How Changes in a Nanobody Alter Its Predicted Grip on a Head-Tail Connector Protein

The target is a head-tail connector protein, the kind of protein that helps join head to tail in tailed bacteriophages; the sequence here may be one domain of it. The binder is a nanobody. Every structure and verdict below is a prediction model's view of the interface, not a laboratory measurement. Residues are numbered sequentially along each chain.

Target: MSDVVGAVDLETAKKQLRVEYTEDDALITAYIAAATAQCEQICGREIVKRTDSNALCESVDTVPAAVKTWVLLTVTDLYEKRGASESPVATGRRFYDHLLDGYRTF

Starting design: QVQLQESGGGSVQAGGSLKLSCAASGRTEYILAMGWFRQAPGQDREFVATILDSGITNYADSVKGRFTISRDNAKNTGYLQMNSLKPEDTAVYYCAALRRRGPHSTVHDSYWGQGTQVTVSS

The predicted pose of the binder on its target:
């Protein structure tokens, strides 16, 4: 989803990644969007509302902490693997799963 | 492998405080995140707080302002200071750690303690 609203802001992601320069800002922004889109697929709903009446939040400011943590950890995974031969981002881990348990639409 | 041992649980009256500790041993280099989850009888395990290796902390809304997560990297120990405890905080509290995967692994390793009981009476 190219129009996904990222669940964390760039500055928070850069703090987690320990990136102080700006050359990777577009890359990190793309990873935030990708991680948020994956989170939306797992939860079955938009995280920050675009068109979904069942979206979790109206704005990034109200994204729950567990969801922000999930997205930040996933961005970390994506950034650490940039430029490598592709291995999928790990899924099904109990730590990650328990961050999202309360936000799935079942 | 990483082993996690929780301590500091117990019984306290509402309004009281407890401090939980989570000692990590074994292969503790590169712990990306430590966190606390809790489970009350008949409920799913619930996120409480996490602290990332960057120092970023995140708290569930139900505990924000009352609980403080921290870690001491030199001791490989995480802490959860729990103030202004309520009967609703009664649960088994689990420490968890996420160890950064090696360059050839597709999966971070997650480790869990066996839990420590916290009981808050009214």
């Amino acid at each position: 989803m190219s129009d996904v609203v990222g669940a964390v802001d760039l500055e928070t992601a850069k703090k987690q990644l320990r990136v102080e320069y700006t050359e990777d800002d577009a890359l990190i922004t793309a990873y935030i969007a990708a991680a948020t889109a994956q989170c939306e697929q797992i939860c079955g709903r938009e995280i920050v509302k675009r068109t979904d009446s069942n979206a979790l939040c109206e704005s990034v400011d109200t994204v729950p902490a567990a969801v922000k943590t999930w997205v930040l950890l996933t961005v970390t995974d994506l950034y650490e693997k940039r430029g490598a031969s592709e291995s999928p981002v790990a899924t099904g881990r109990r730590f990650y799963d328990h961050l999202l348990d309360g936000y799935r639409t079942f | 492998q990483v082993q996690l041992q929780e301590s500091g649980g117990g019984s306290v009256q509402a309004g009281g405080s407890l401090k939980l500790s989570c000692a990590a041993s074994g292969r503790t280099e590169y712990i990306l995140a430590m966190g606390w989850f809790r489970q009350a009888p008949g409920q799913d395990r619930e996120f409480v707080a996490t602290i990332l290796d960057s120092g970023i902390t995140n708290y569930a809304d139900s505990v924000k302002g009352r609980f403080t997560i921290s870690r001491d990297n030199a001791k490989n120990t995480g802490y959860l200071q729990m103030n202004s405890l309520k009967p609703e905080d009664t649960a088994v509290y689990y420490c968890a750690a996420l160890r950064r995967r090696g360059p050839h692994s597709t999966v971070h390793d997650s480790y869990w303690g066996q839990g420590t009981q916290v009981t808050v009476s009214s």

In the starting design, the second binding loop (CDR2) lies along target helices. Its Leu52 and Ile56 pack on Gln16 and Leu72, its Thr50 on Thr69, and its Asp53 pairs with the target's Arg18. In the long third loop (CDR3), Arg100 and Arg101 form salt bridges with the target's Glu80 and Asp77, and Leu98 packs on Leu73 and Tyr96. The binder's framework residues Phe37, Phe47 and Trp112 cover a patch that includes the target's Ala65, Phe95, His98 and Leu99.

Could you kindly advise me whether Ala33 to Trp, Tyr59 to Trp and Ala97 to Thr together weaken or strengthen the predicted grip of this binder on the target? In the starting design, Ala33 lightly meets the target's Leu73 and Phe95, Tyr59 grazes Ala65, and Ala97 grazes Phe95. The prediction is that they weaken it, by a large margin, so the starting design remains the best design so far. The model no longer finds a definite placement for the binder. All three new side chains are larger, so crowding is a plausible cause, but the mutations are not separated.

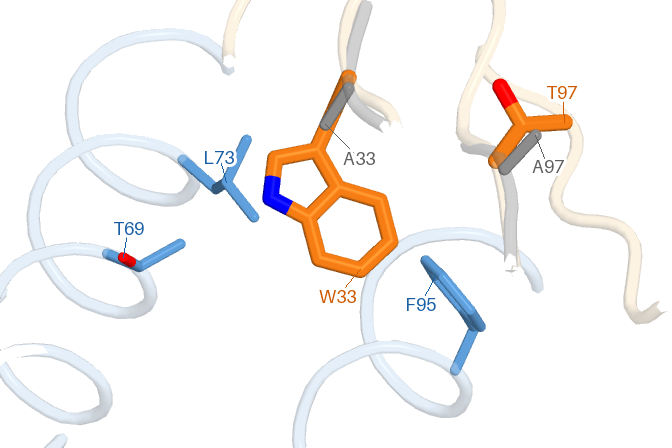
Ala33 to Trp and Ala97 to Thr, old side chains in gray and new ones in orange, with the target's Thr69, Leu73 and Phe95 in blue. Only one of the repeated predictions is pictured each time, with dashes for its possible hydrogen bonds; a bond that most other predictions lack is treated as absent in the text.

May I ask you to tell me whether the variant with Ala96 to Trp and Val107 to Met is predicted to bind the target less or more avidly than the best design so far? Ala96 packs on the target's Phe95, and Val107 on its Ala90. About equally avidly, the model expects, and the pair is not carried forward. Trp96 now packs on Tyr96 and His98, while Met107 has no steady contact. Arg100 gains a salt bridge with Asp77, but Leu32 loses its packing on Leu73. Gains and losses may simply offset each other.

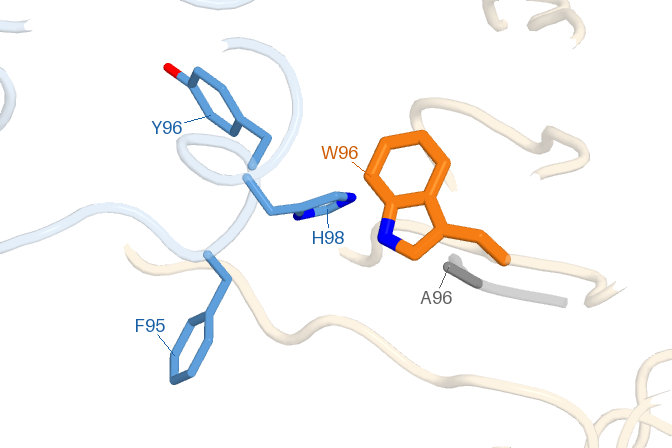
Ala96 to Trp, with the target's Phe95, Tyr96 and His98.

Would Thr106 to Ser make the binder better? Thr106, in CDR3, only skims the target's loop from Ser87 to Ala90. Probably not; the predicted binding looks unchanged, and the best design so far keeps its Thr. Yet Ser106 packs on Lys81 and hydrogen-bonds to Glu86 through both its backbone and its side chain. The contacts alone don't explain why these additions bring no predicted gain.

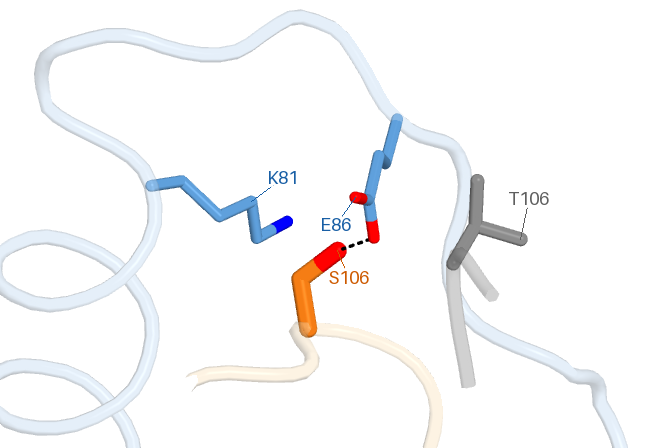
Thr106 to Ser, the old binder laid onto the new pose, with the target's Lys81 and Glu86.

Determine whether predicted binding rises after Leu32 to Ile, Thr50 to Ser and Ser110 to Tyr. Leu32 packs on the target's Leu73, Thr50 packs on Thr69, and Ser110 sits lightly by Arg94 and Phe95. No, it is predicted to fall, and the design is set aside. Ile32 keeps only a slight touch on Leu73, and Ser50 trades packing for a hydrogen bond to Thr69. Tyr110 packs on Gly92 and Arg94, but Phe37 loses Leu99. Weaker greasy packing may be part of the cause; the three mutations can't be told apart.

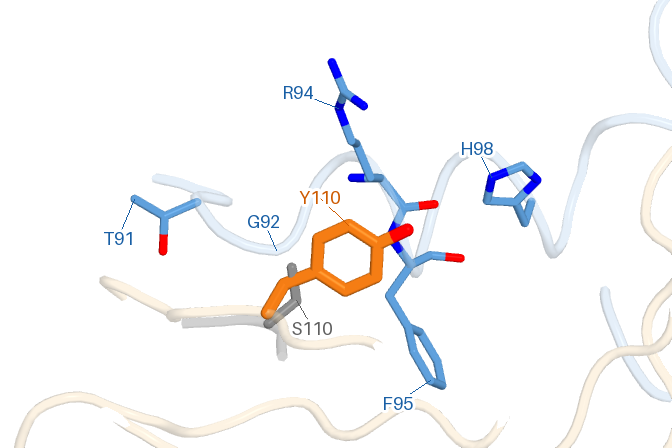
Ser110 to Tyr, with the target's Thr91, Gly92, Arg94, Phe95 and His98.

Kindly let me know what you would expect Asp53 to Tyr, Val107 to Ala and Ser110 to Gly to do to the strength of binding, if anything. Asp53 hydrogen-bonds to the target's Gln16 and pairs with Arg18 through a salt bridge and a backbone hydrogen bond. Val107 packs on Ala90, and Ser110 lies near Arg94 and Phe95. Probably weaken it, and greatly; the best design so far stands. No definite placement survives. Tyr53 lacks the negative charge that suits Arg18, a likely contributor, though the other two mutations may share the blame.

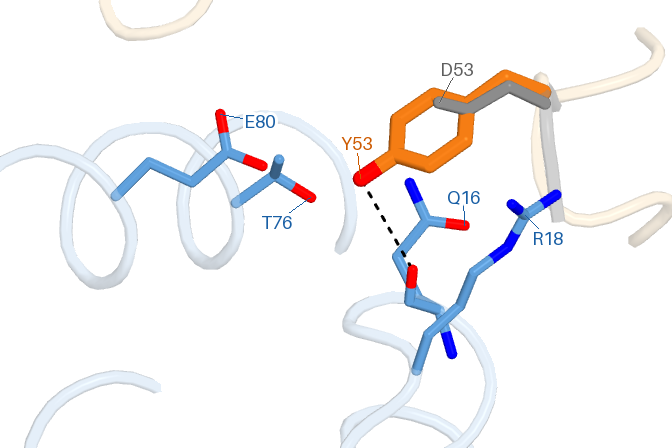
Asp53 to Tyr, with the target's Gln16, Arg18, Thr76 and Glu80.

Could you advise me whether Ile56 to Met weakens or strengthens the binder's predicted grip? Ile56, in CDR2, packs on the target's Lys15, Gln16 and Leu72. The model says it weakens it, so Ile56 stays. Met56 reaches Thr12 while keeping Lys15 and Gln16, but it gives up Leu72, and Trp112 loses its packing on Arg94. Met is more flexible than Ile, and may fill this spot less firmly.

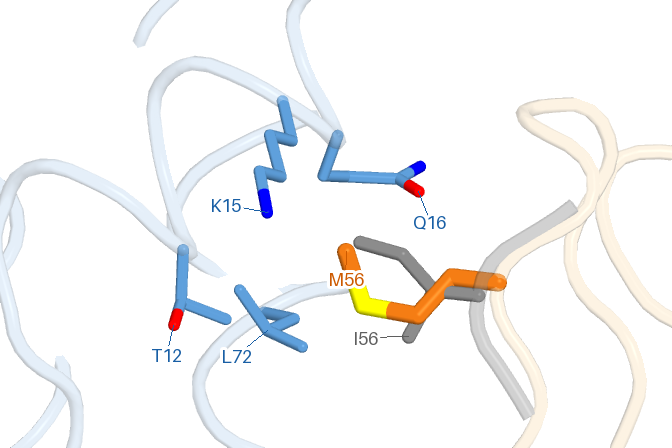
Ile56 to Met, with the target's Thr12, Lys15, Gln16 and Leu72.

Is the Thr50 to Asn variant predicted to hold the target less or more avidly than the best design so far? Thr50 packs on the target's Thr69. Less avidly, according to the prediction, and the mutation is dropped. Asn50 still packs on Thr69 and adds a hydrogen bond to it, while His108 gains backbone hydrogen bonds to Thr91 and Gly92. Elsewhere, Phe37 loses Leu99, Leu52 loses Leu73, and Trp112 loses Arg94. The larger, more polar Asn may disturb the greasy packing around it.

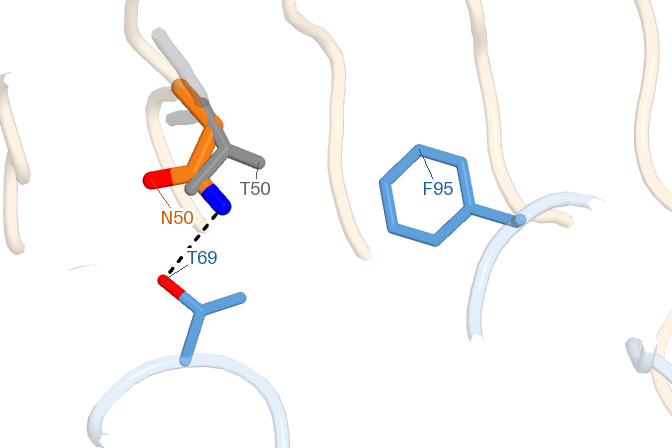
Thr50 to Asn, with the target's Thr69 and Phe95.

Would His108 to Tyr make the binder better? His108 hydrogen-bonds to the target's Asp77 and packs on both Asp77 and Tyr96. Probably not; predicted binding looks worse, and His108 is kept. Tyr108 shows the very same contacts, so the listed contacts offer no reason for the drop.

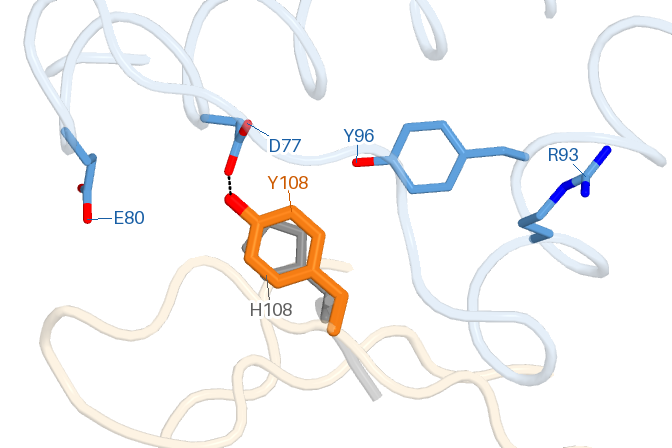
His108 to Tyr, with the target's Asp77, Glu80, Arg93 and Tyr96.

Does predicted binding rise after Asp53 to Glu? Asp53 holds the target's Gln16 by a hydrogen bond and Arg18 by a salt bridge and a backbone hydrogen bond. No, the model has it falling, and Asp53 remains. Glu53 keeps only the backbone hydrogen bond to Arg18, and now lies near the target's Glu80, which carries the same charge. The extra length seems to put the acid in a poorer place, even though its charge is unchanged.

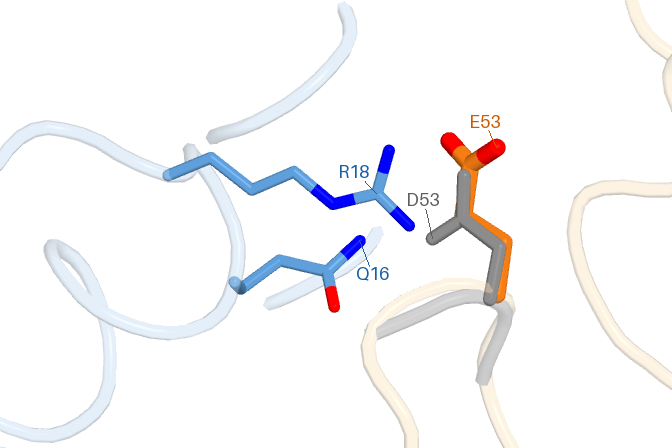
Asp53 to Glu, with the target's Gln16 and Arg18.

What would you expect Gly102 to Ser and Ser110 to Asp to do to the strength of binding? Gly102 has no steady contact with the target, and Ser110 only lightly meets Arg94 and Phe95. Probably strengthen it; this pair becomes the best design so far. Ser102 still touches nothing steadily. The side chain of Asp110 hydrogen-bonds to the backbone of Arg94 and Phe95, and it packs on Phe95. An acid beside the positive Arg94 is a sensible match, although the two mutations are never tested apart.

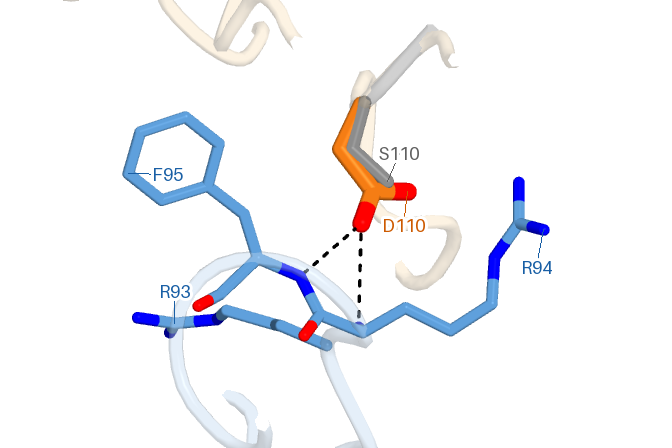
Ser110 to Asp, with the target's Arg93, Arg94 and Phe95.

Do Arg100 to His and Asp110 to Glu, made together, weaken or strengthen the predicted grip? Arg100 forms a salt bridge with the target's Glu80, though it also lies near the like-charged Arg18. Asp110 makes the contacts just described. The pair is predicted to weaken it, so Arg100 and Asp110 both stay. Glu110 looks well placed, with a salt bridge to Arg94 and hydrogen bonds to the backbone of Gly92, Arg94 and Phe95. His100, however, only lightly meets Asp77. Losing the salt bridge to Glu80 may outweigh those gains, but the pair isn't separated.

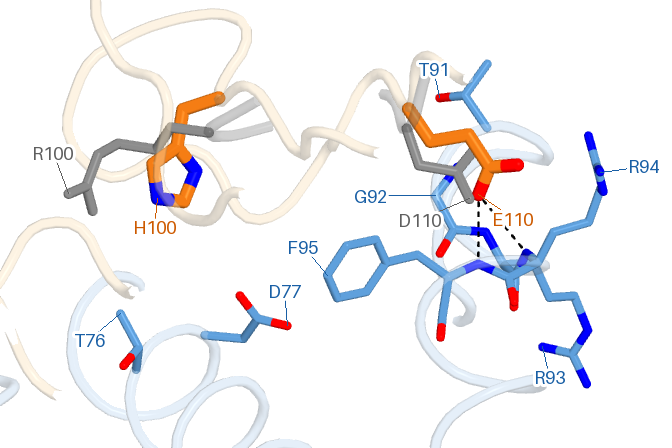
Asp110 to Glu and Arg100 to His, with the target's Thr76, Asp77, Thr91, Gly92, Arg93, Arg94 and Phe95.

Is the Leu32 to Arg variant predicted to be a less or a more avid binder than the best design so far? Leu32, in CDR1, packs on the target's Leu73 and Thr76. More avid, the model predicts, and Arg32 is carried forward. It still packs on Leu73 and adds a salt bridge with Glu80. His108 also gains backbone hydrogen bonds to Thr91 and Gly92, while Asp53 loses its salt bridge with Arg18 and Ile56 its packing on Leu72. The new pairing of opposite charges probably helps, and here a single mutation accounts for the change.

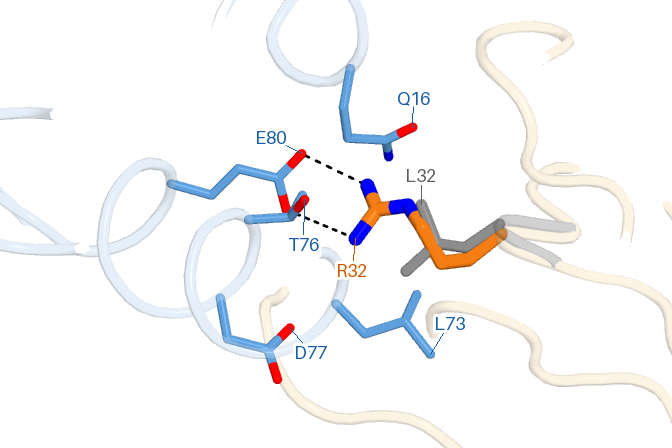
Leu32 to Arg, with the target's Gln16, Leu73, Thr76, Asp77 and Glu80.

Would Asp53 to Leu with Asp109 to Gly make the binder better? Asp53 now hydrogen-bonds to the target's Gln16 and, through its backbone, to Arg18; Asp109 brushes Thr91 and Gly92. Probably not; it looks far worse, and neither mutation is kept. The binder loses any definite placement. Leu53 cannot offer Gln16 a side-chain hydrogen bond, which may matter, but the part played by Gly109 is unknown.

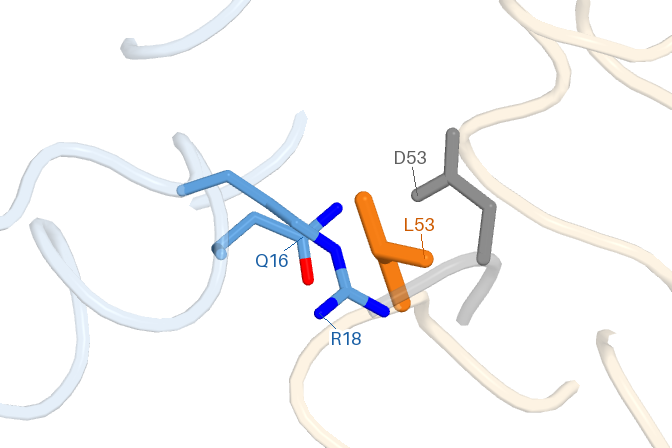
Asp53 to Leu, with the target's Gln16 and Arg18.

Determine whether predicted binding rises after Arg101 to Pro. In the best design so far, Arg101 no longer pairs with Asp77 and merely grazes the target's Thr91. No, it is predicted to stay flat, and Arg101 is retained. Pro101 has no steady contact; Asp110 gains packing on Phe95, while His108 loses its backbone hydrogen bond to Thr91. With so little contact at position 101 to begin with, a small effect is reasonable.

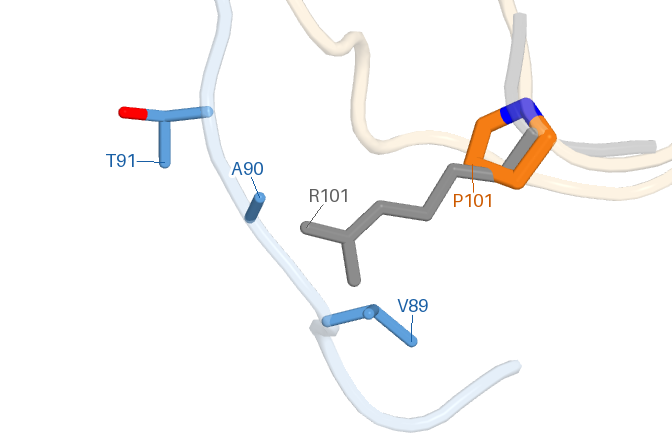
Arg101 to Pro, with the target's Val89, Ala90 and Thr91.

What, if anything, would you expect Pro103 to Arg to do to binding? Pro103 has no steady contact with the target. Probably nothing, and the best design so far is unchanged. Arg103 makes no steady contact either, so its added charge appears to have no partner on the target.

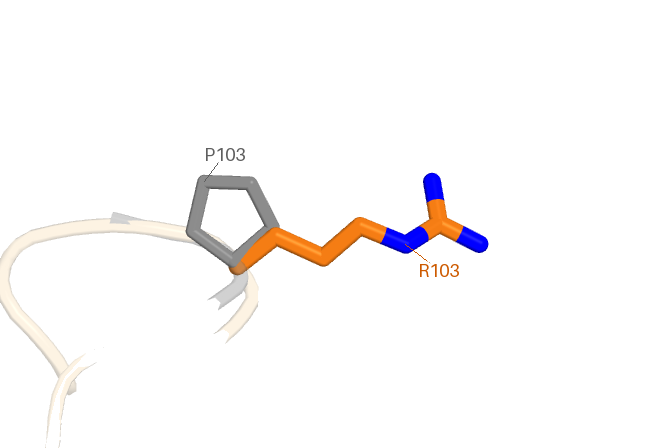
Pro103 to Arg, with no target residue close enough to be drawn.

Do Ile56 to Thr, Leu98 to Gly and Asp110 to Phe weaken or strengthen the predicted grip? Ile56 packs on the target's Lys15 and Gln16, and Leu98 on Leu73, Gly92, Phe95 and Tyr96. Asp110 forms a salt bridge with Arg94 and hydrogen bonds to the backbone of Arg94 and Phe95. They weaken it greatly, in the model's view, and all three are rejected. No definite placement remains. Greasy surface is lost at 56 and 98 and a charge at 110, any of which could contribute.

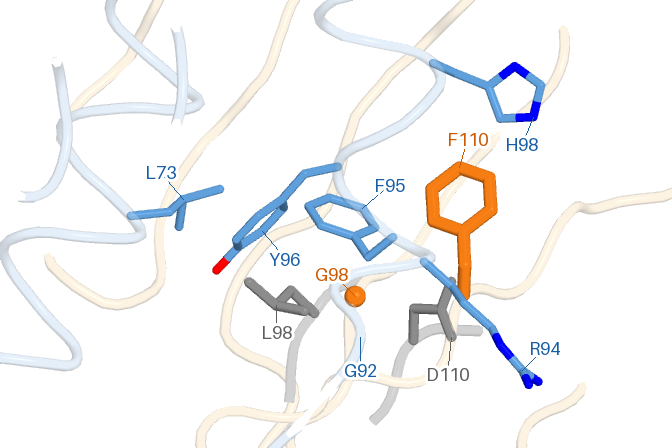
Asp110 to Phe and Leu98 to Gly, with the target's Leu73, Gly92, Arg94, Phe95, Tyr96 and His98.

Is the variant with Glu29 to Ser, Asn58 to Phe and Pro103 to Arg predicted to hold the target less or more avidly than the best design so far? Glu29 and Pro103 have no steady contact with the target; Asn58 packs on Ala65 and hydrogen-bonds to Thr69. More avidly, by the prediction, and all three mutations are carried forward. Phe58 packs on Ala65, Lys68, Thr69 and Leu72, and Ile56 regains Leu72. Ser29 and Arg103 still touch nothing steadily. The broader greasy contact of Phe58 is a likely reason. Arg103 alone looked neutral, but Ser29 and Phe58 are not separated.

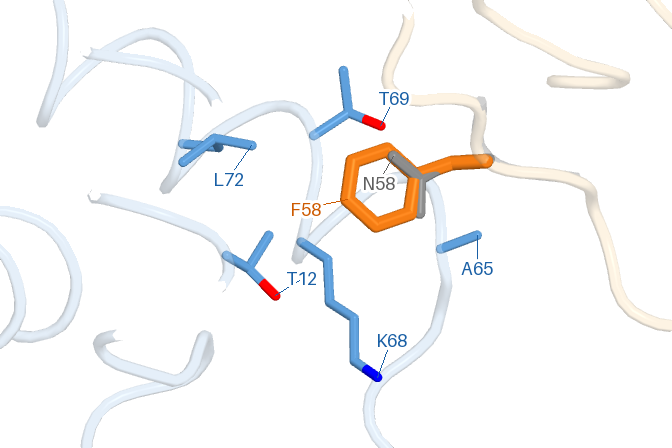
Asn58 to Phe, with the target's Thr12, Ala65, Lys68, Thr69 and Leu72.

This last variant is the overall best, and it is predicted to bind far better than the starting design. It carries Ser29, Arg32, Phe58, Ser102, Arg103 and Asp110.

Final design: QVQLQESGGGSVQAGGSLKLSCAASGRTSYIRAMGWFRQAPGQDREFVATILDSGITFYADSVKGRFTISRDNAKNTGYLQMNSLKPEDTAVYYCAALRRRSRHSTVHDDYWGQGTQVTVSS

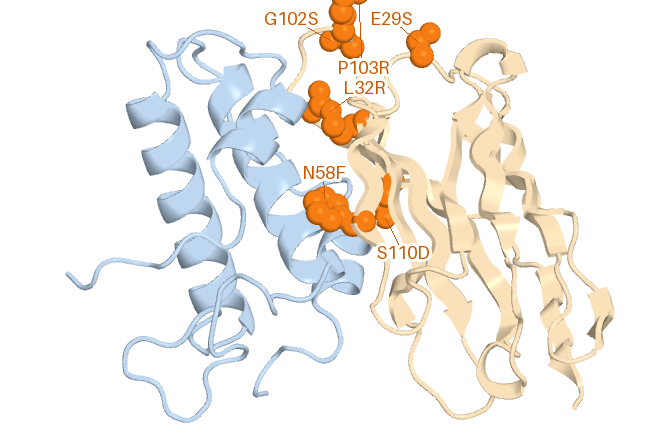
The whole final complex, target in pale blue and binder in pale orange, with the side chains that differ from the starting design as orange spheres.

What does this target want from a binder? The predictions favor greasy side chains over its helices: Leu52, Ile56 and, with some doubt because it arrived alongside other mutations, Phe58 around Leu72, and Leu98 against Leu73, Phe95 and Tyr96. Phe37, Phe47 and Trp112 cover the neighboring patch, though they are never varied. Position 50 favors a compact Thr over Asn, and probably over Ser.

Charges should meet their opposites. Arg32 suits Glu80, and Arg100 probably does too. Asp110 suits the region around Arg94, again with some doubt because it came with Ser102. Position 53 favors Asp: Glu alone looks worse, and Tyr and Leu fare badly in combinations. His108 is also worth keeping, for reasons the contacts don't reveal.

Avoid replacing Ile56 with Met, and be wary of bulk at position 33 or the loss of Leu98, both seen only in mixed designs that fared badly. Positions 101, 103 and 106 look tolerant to the single mutations tried, so they promise less than the residues that grip the helices.